Researcher: The target is an SRPBCC domain-containing protein from Bacteroidota, and the binder is a nanobody.

Target sequence: MKEKFVIQVLLKTSAKVLESKISTPAGLGEWFCEDVNEREGHYFFKWDNHEEKAALLAHKPFQFIRFKWSEDEENNLDTFFEIATEKDALTSNITLVITDFSYPEDKDNSVMMWEQQIVKLRRLIGS

Starting nanobody: EVQLVESGGGLVQPGGSLTLSCAASGFTFSRNPMAWYRQAPGKKRELVAGIFTGGVTIYMDSVKGRFTISRDNAKNSVYLQMNSLRAEDTAVYYCATTDGDIVVYYEGDPSFDLWGQGTLVTVSS

Structure prediction before any mutation:
């Protein structure tokens, strides 16, 4: 059974810049994976030697974007992955909150992949 | 300096309830993730529940549906409501946080680096 995990990251960036990087195929292709194509609510995330398909479950601009991996849907797993943002009303800081699911034995690798992706995102936005 | 102080522990019968409180000072509480951990005698410290910015929560499987984590930013406090207590819930409970820029939260991760002194919960049949 896949288990929920959360990654929270403090970013010093504008909400508009961050939204453009997390909620568009072009933006995601700059940090999350190598290339992204979108067709009728289905996102095709590409890495060097494979592609993973996900359905867009929900998008509220400047709040969150949530996806479902097609493999998890096919296996009837109650999962999702989500990239959420919250702006601090008193500062220009934005907190990125990632929610994802992994089998216990894979969790360290899943977290490491997200951490590597977050490093790329920080470089991309100058944070 | 950052300070976390737990309270609310005690002796309770199986099936009973307790509310643990953690008062925080010395940091910007509303943006930091907060967690409850516990350590039973002779066992490793384990995550019980966590609460993140925006109210995202996580629970260990054995407490889901029985325990509820919540926070009150105005009082700089986090709470753990524990219902339907069992003998295996007996442990010292610790409040924890971190002020790091990146926080990873999953079972068994010791990434939280700021801890309270603990409060003992004993569930005795």

How does the starting design sit?

Modeller: The structures and binding outcomes alike are computer predictions, not measurements. Numbering runs sequentially along each chain, with no antibody scheme.

CDR3 lies along a target strand, with binder Asp101, Val103 and Tyr105 pairing backbone to backbone with target Leu10, Gln8 and Val6. The alternating binder side chains pack against the target: Ile102 on Val9, Val104 on Ile7 and Val111, and Tyr106 on the helix residues Lys107 and Val111. CDR2 meets the same strand and also reaches target Glu86 and Thr95.

Researcher: What does T53N do in CDR2?

Modeller: It ranks about the same, so the starting design remains the current lead. Asparagine keeps threonine's hydrogen bonds to target Gln8 and its contact with Thr95, while trading packing on Glu86 for Gln8. Either small polar side chain seems to serve.

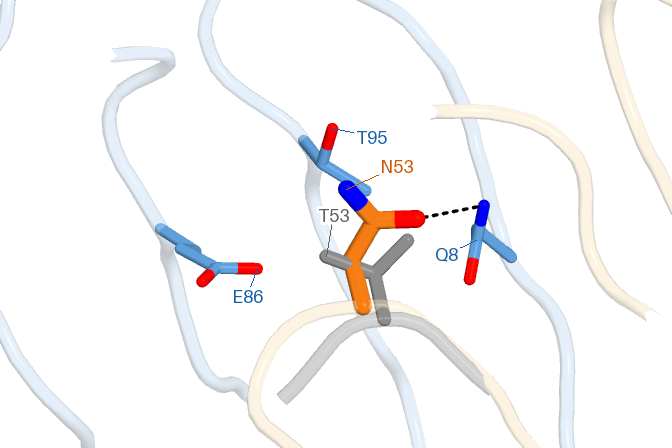
T53N is shown with the old side chain in gray, the new one in orange, and target Gln8, Glu86 and Thr95 in blue. Only one of the repeated predictions is pictured each time, with dashes for its possible hydrogen bonds; the discussion ignores those that don't recur across predictions.

Researcher: And R31N/T57R/V103T, one mutation in each CDR?

Modeller: Predicted affinity is lower, and the mutant is dropped. In the lead, binder Arg31 and Val103 make backbone hydrogen bonds with target Gln8, and binder Thr57 makes one with target Lys4. The mutant has no reliable pose, so I can't say what becomes of these or which mutation matters.

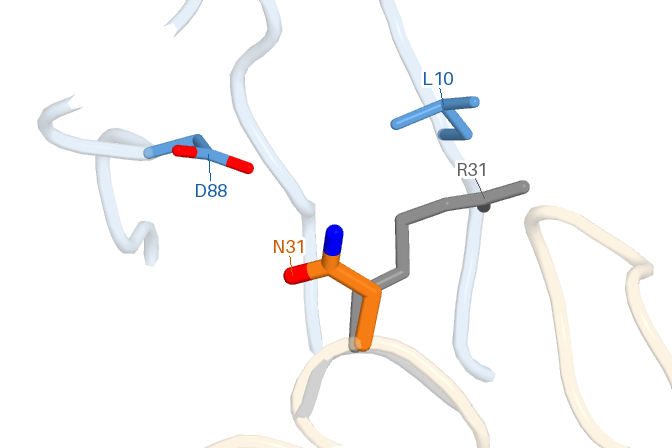
R31N is shown near target Leu10 and Asp88, with the mutant overlaid on the earlier pose.

Researcher: What about T57S/I58P/Y106P, across CDR2 and CDR3?

Modeller: It ranks far lower and is set aside. In the lead, binder Thr57 bonds to target Lys4, Ile58 only grazes target Lys4 and Phe5, and Tyr106 rests on the helix. The mutant's placement is uncertain. Proline restricts the backbone and lacks an amide hydrogen, so the prolines may distort these segments, but no mutation is isolated.

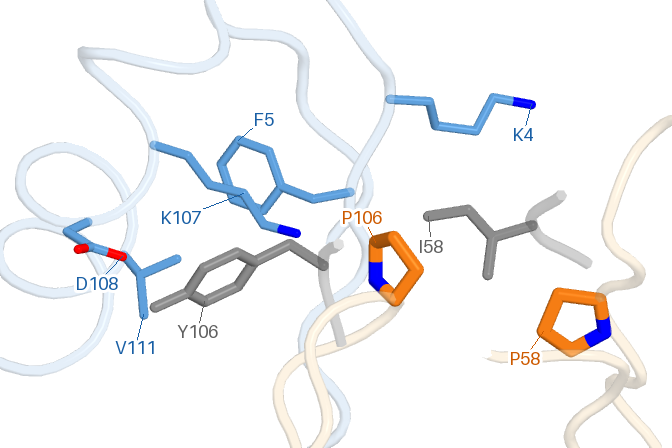
Y106P and I58P are shown with target Lys4, Phe5, Lys107, Asp108 and Val111.

Researcher: How does T57P fare in CDR2?

Modeller: Predicted affinity increases greatly, and this becomes the current lead. Threonine's backbone hydrogen bond to target Lys4 goes, and proline only brushes target Gln8, but the whole pose shifts. Binder Val56 now packs against target Glu86, and binder Ile102 reaches Glu115 and Ile118 on the target helix. Binder Arg31 and Thr53 give up backbone bonds to Gln8, and Thr53 leaves Glu86. My inference is that proline helps by shaping CDR2 for a different seating.

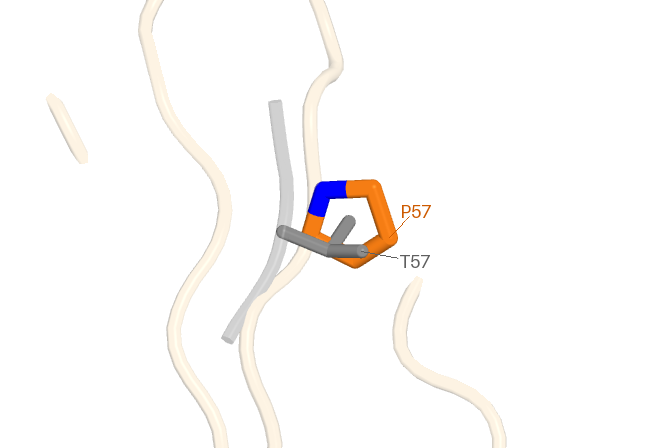
T57P is shown with the earlier binder overlaid on the mutant's pose and no target residue close enough to draw.

Researcher: What happens with Y106Q in CDR3?

Modeller: The modelled interaction gets weaker, so tyrosine stays. It spans target Phe5, Lys107 and Val111, whereas glutamine keeps only Lys107. Binder Glu107 also loses its hydrogen bonds to target Lys4, and binder Ile102 leaves target Glu115. A broad ring probably covers this partly hydrophobic patch better than a flexible amide.

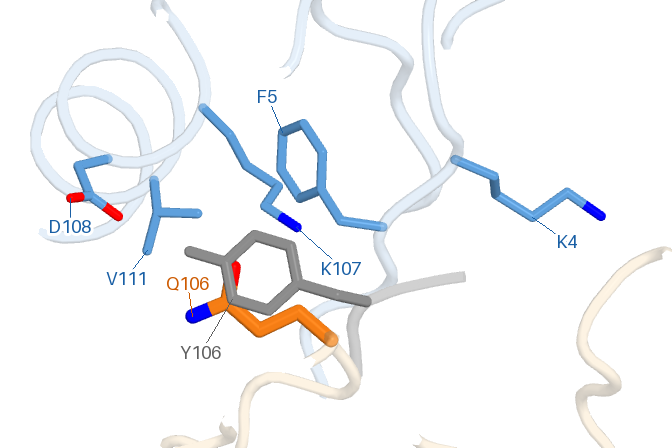
Y106Q is shown with target Lys4, Phe5, Lys107, Asp108 and Val111.

Researcher: And T98S, near the beginning of CDR3?

Modeller: That mutant ranks lower, and Thr98 is kept. Neither residue touches the target consistently, so direct contacts don't explain the result. Binder Ile102 loses its packing on target Glu115, which might mean threonine's extra methyl helps support the loop.

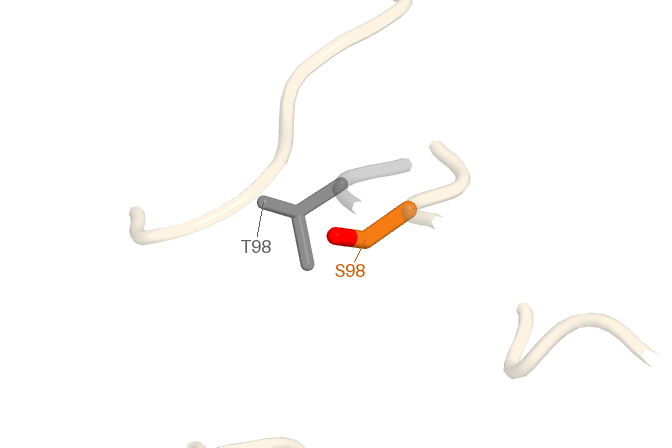
T98S is shown with no target residue close enough to draw.

Researcher: What does F52T do in CDR2?

Modeller: Predicted affinity is essentially unchanged, and the lead stands. Phenylalanine lies against target Gln8, Val9, Leu10 and Thr95. Threonine exchanges that packing for a hydrogen bond to target Glu86, while binder Glu107 loses its hold on target Lys4. The new bond may offset the losses, and the ring appears dispensable.

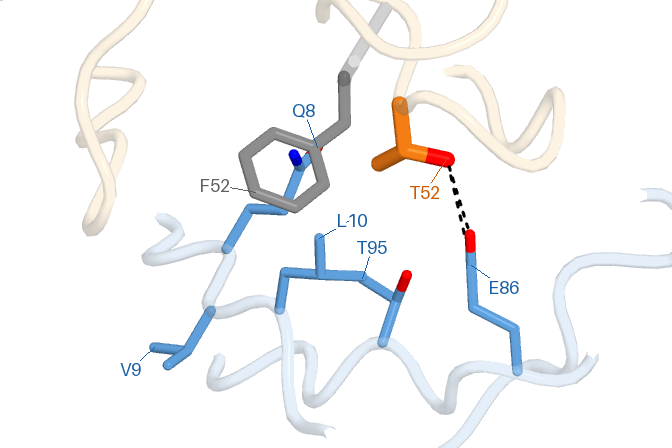
F52T is shown with target Gln8, Val9, Leu10, Glu86 and Thr95.

Researcher: How about F52W/D101Y/V103S?

Modeller: Predicted affinity decreases sharply, and none of these is carried forward. They enlarge the CDR2 ring beside the target strand, remove the charge behind binder Asp101's salt bridge to target Arg122, and replace a valine paired with target Gln8 by serine, which favors strands less. Any of these could contribute, but there is no trustworthy pose to distinguish them.

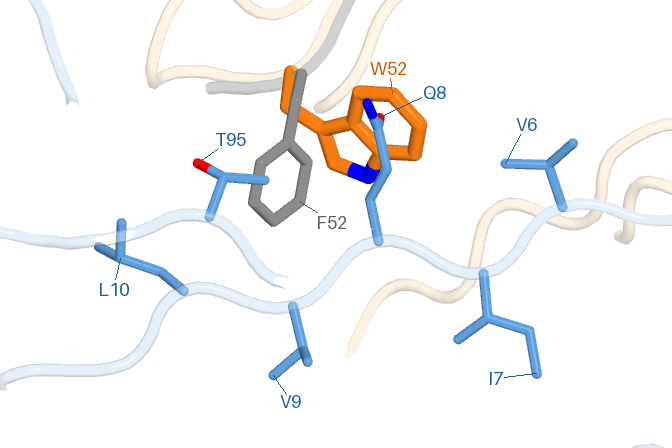
F52W is shown near target Val6 through Leu10 and Thr95, with the mutant overlaid on the earlier pose.

Researcher: And G54S/V103Y/Y106M?

Modeller: It ranks far below the current lead and is dropped. In the lead, binder Gly54 skims target Asp88, Val103 pairs with target Gln8, and Tyr106 covers target Phe5, Lys107 and Val111. The mutant can't be placed with confidence. A cost from losing the ring at 106 would agree with Y106Q, though the other mutations may matter too.

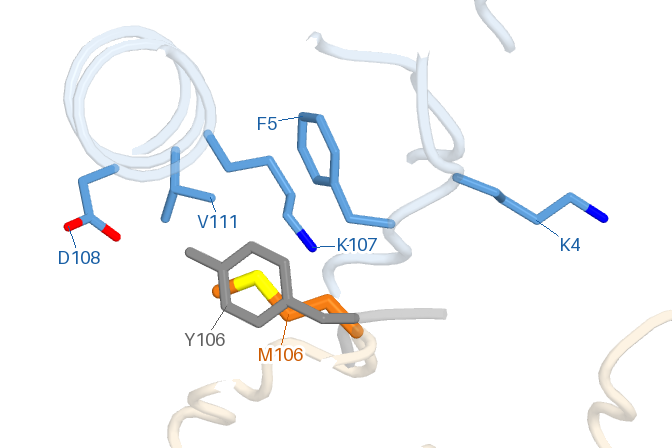
Y106M is shown with target Lys4, Phe5, Lys107, Asp108 and Val111.

Researcher: What about V104L, in the middle of CDR3?

Modeller: The modelled interaction gets much weaker, so valine stays. Both residues touch target Val111, but leucine meets Phe5 in place of Ile7. Binder Glu107 loses its hydrogen bonds and packing with target Lys4, although binder Asp109 gains a salt bridge to target Lys107. The longer side chain may pry open the end of the strand pairing.

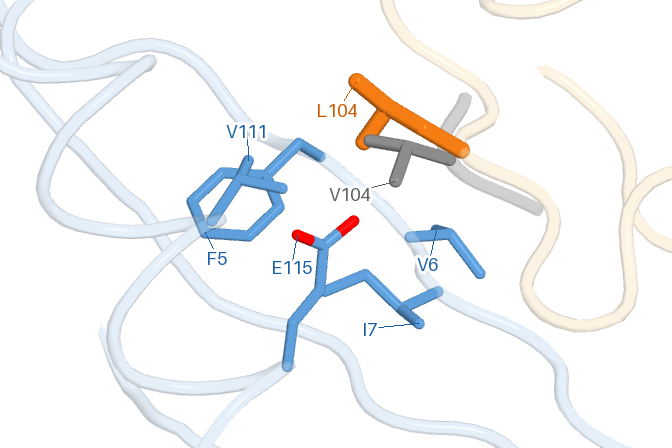
V104L is shown with target Phe5, Val6, Ile7, Val111 and Glu115.

Researcher: And V104S at the same position?

Modeller: Predicted affinity is far lower here too, leaving the lead unchanged. Serine keeps target Val111 but loses Ile7, and the same contacts between binder Glu107 and target Lys4 disappear. Taken with leucine, this suggests the site suits a compact, beta-branched hydrophobic residue.

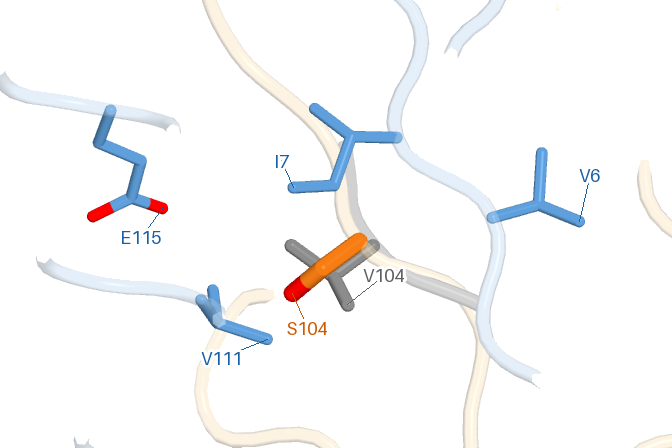
V104S is shown with target Val6, Ile7, Val111 and Glu115.

Researcher: Staying in CDR3, how does I102Q compare?

Modeller: It ranks lower, and isoleucine is retained. Isoleucine bridges the target's strand at Val9 and its helix at Glu115 and Ile118, while glutamine touches only Val9. Binder Asp101 gains backbone pairing and packing with target Leu10, but binder Glu107 loses some contact with target Lys4. A nonpolar side chain probably fills the space between strand and helix better.

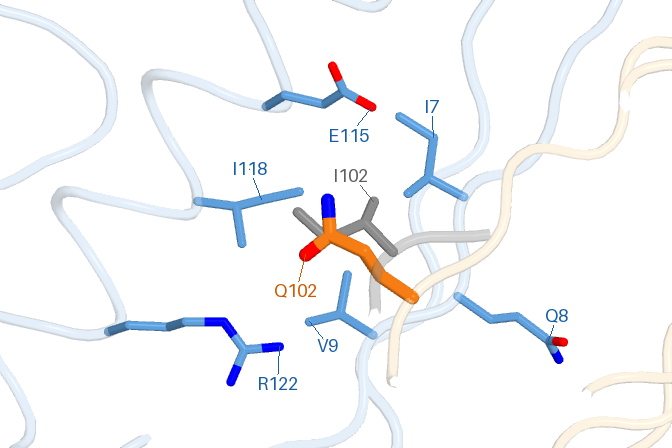
I102Q is shown with target Ile7, Gln8, Val9, Glu115, Ile118 and Arg122.

Researcher: What comes of F52D/G100R/G108Y, in CDR2 and CDR3?

Modeller: The modelled interaction gets much stronger, making this the current lead. Binder Asp52 keeps less packing than phenylalanine, on target Gln8 alone, but hydrogen bonds to Thr95. Binder Arg100, like the glycine it replaces, has no lasting target contact. Where binder Gly108 hardly reaches the target, Tyr108 lies against Glu3 and makes a backbone hydrogen bond with Lys107.

Nearby, binder Tyr106 gains a hydrogen bond to target Asp108 while leaving Phe5, and binder Asp109 forms a salt bridge with target Lys107. Binder Ile102 loses target Glu115. Better anchoring at this end of CDR3 is a plausible reason, but no single mutation can take the credit.

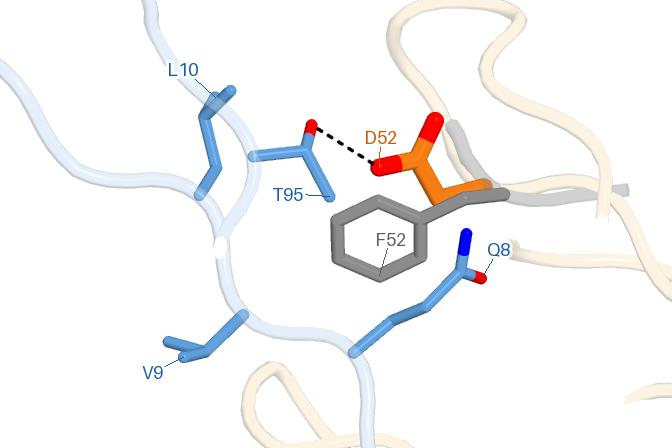
F52D is shown with target Gln8, Val9, Leu10 and Thr95.

Researcher: And G54T/I58L/Y108G?

Modeller: There is a large decrease in predicted affinity, so the lead holds. Binder Thr54 adds packing on target Leu10 and Asp88, Leu58 keeps target Val6 but loses Gln8, and Gly108 is left just grazing target Glu3. Binder Val56 also loses target Gln8 and Thr95, and binder Met60 leaves target Lys4, though Val104 regains target Ile7. Contacts suffer in both loops, so the cause can't be assigned.

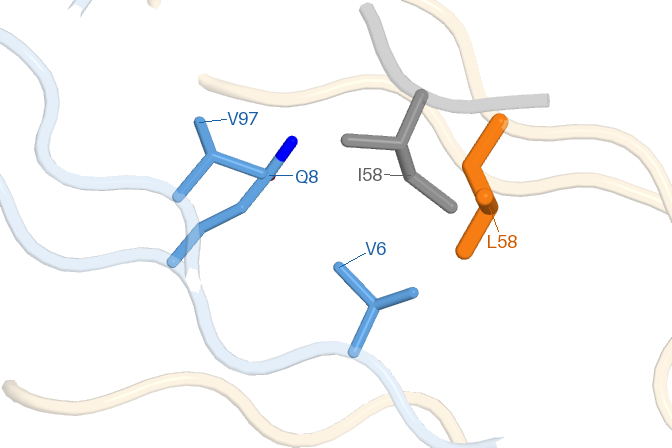
I58L is shown with target Val6, Gln8 and Val97.

Researcher: What does P33A do in CDR1?

Modeller: It ranks higher and becomes the current lead. Neither proline nor alanine makes steady target contact, so the effect looks indirect. Binder Gly54 gains a backbone hydrogen bond with target Ala89, and Ile102 recovers target Glu115, although binder Asp109 now sits near the like-charged target Glu3. Removing proline may let the neighboring loops settle more closely.

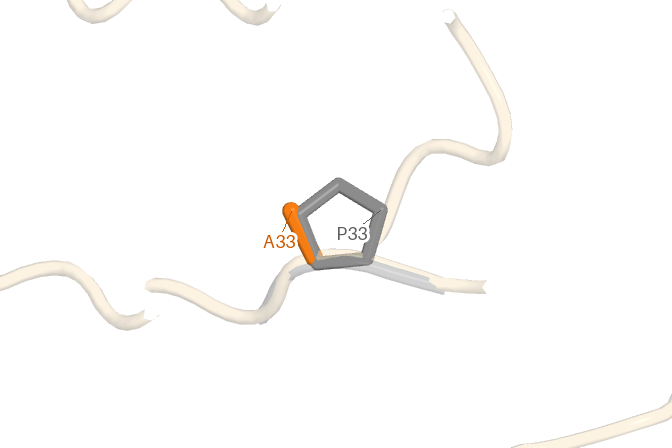
P33A is shown with no target residue close enough to draw.

Researcher: How does V56I/D101E/Y108N fare?

Modeller: Predicted affinity decreases, and the mutant isn't kept. Binder Ile56 preserves valine's contacts with target Gln8, Glu86 and Thr95, and Glu101 preserves the salt bridge to target Arg122. Binder Asn108 touches and hydrogen bonds to target Glu3 but loses the bond to Lys107. Elsewhere, binder Lys44 loses its salt bridge to target Glu3, Gly54 its bond to target Ala89, and Ile58 its packing on target Val6. These scattered losses could come from any of the mutations.

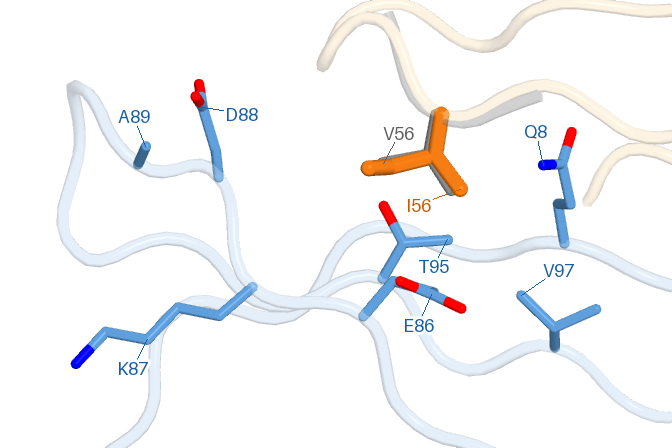
V56I is shown with target Gln8, Glu86 through Ala89, Thr95 and Val97.

Researcher: Which design ranks highest overall?

Modeller: The one carrying P33A/F52D/T57P/G100R/G108Y. It ranks far above the start, and its interface is predicted with confidence.

Final nanobody: EVQLVESGGGLVQPGGSLTLSCAASGFTFSRNAMAWYRQAPGKKRELVAGIDTGGVPIYMDSVKGRFTISRDNAKNSVYLQMNSLRAEDTAVYYCATTDRDIVVYYEYDPSFDLWGQGTLVTVSS

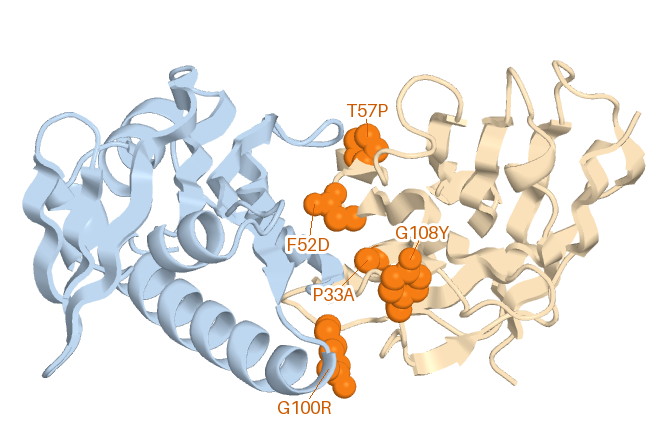
The whole complex is shown with the target in pale blue, the binder in pale orange, and the P33A/F52D/T57P/G100R/G108Y side chains as orange spheres.

Researcher: So what does this target want from a binder?

Modeller: The predictions favor a CDR3 that pairs with the target strand, through the backbones of binder Val103, Tyr105 and Glu107 against target Gln8, Val6 and Lys4. Single mutations support a hydrophobic isoleucine at binder position 102, a compact valine at 104 and an aromatic tyrosine at 106, all reaching the target helix.

Salt bridges flank that core, from binder Asp101, Asp109, Lys44 and Asp61 to target Arg122, Lys107, Glu3 and Lys4, respectively. In CDR2, binder Gly54 bonds to the target loop at Ala89 and Leu90, Val56 and Ile58 pack against the strands, and position 52 accepts a small polar residue. Binder Tyr108 appears favorable, though only combined mutations support it.

Residues with little or no contact count too, with binder Pro57, Ala33 and Thr98 all preferred, probably for loop shape. The predictions disfavor polar replacements at binder positions 102, 104 and 106, and a longer side chain at 104, even one as similar as leucine.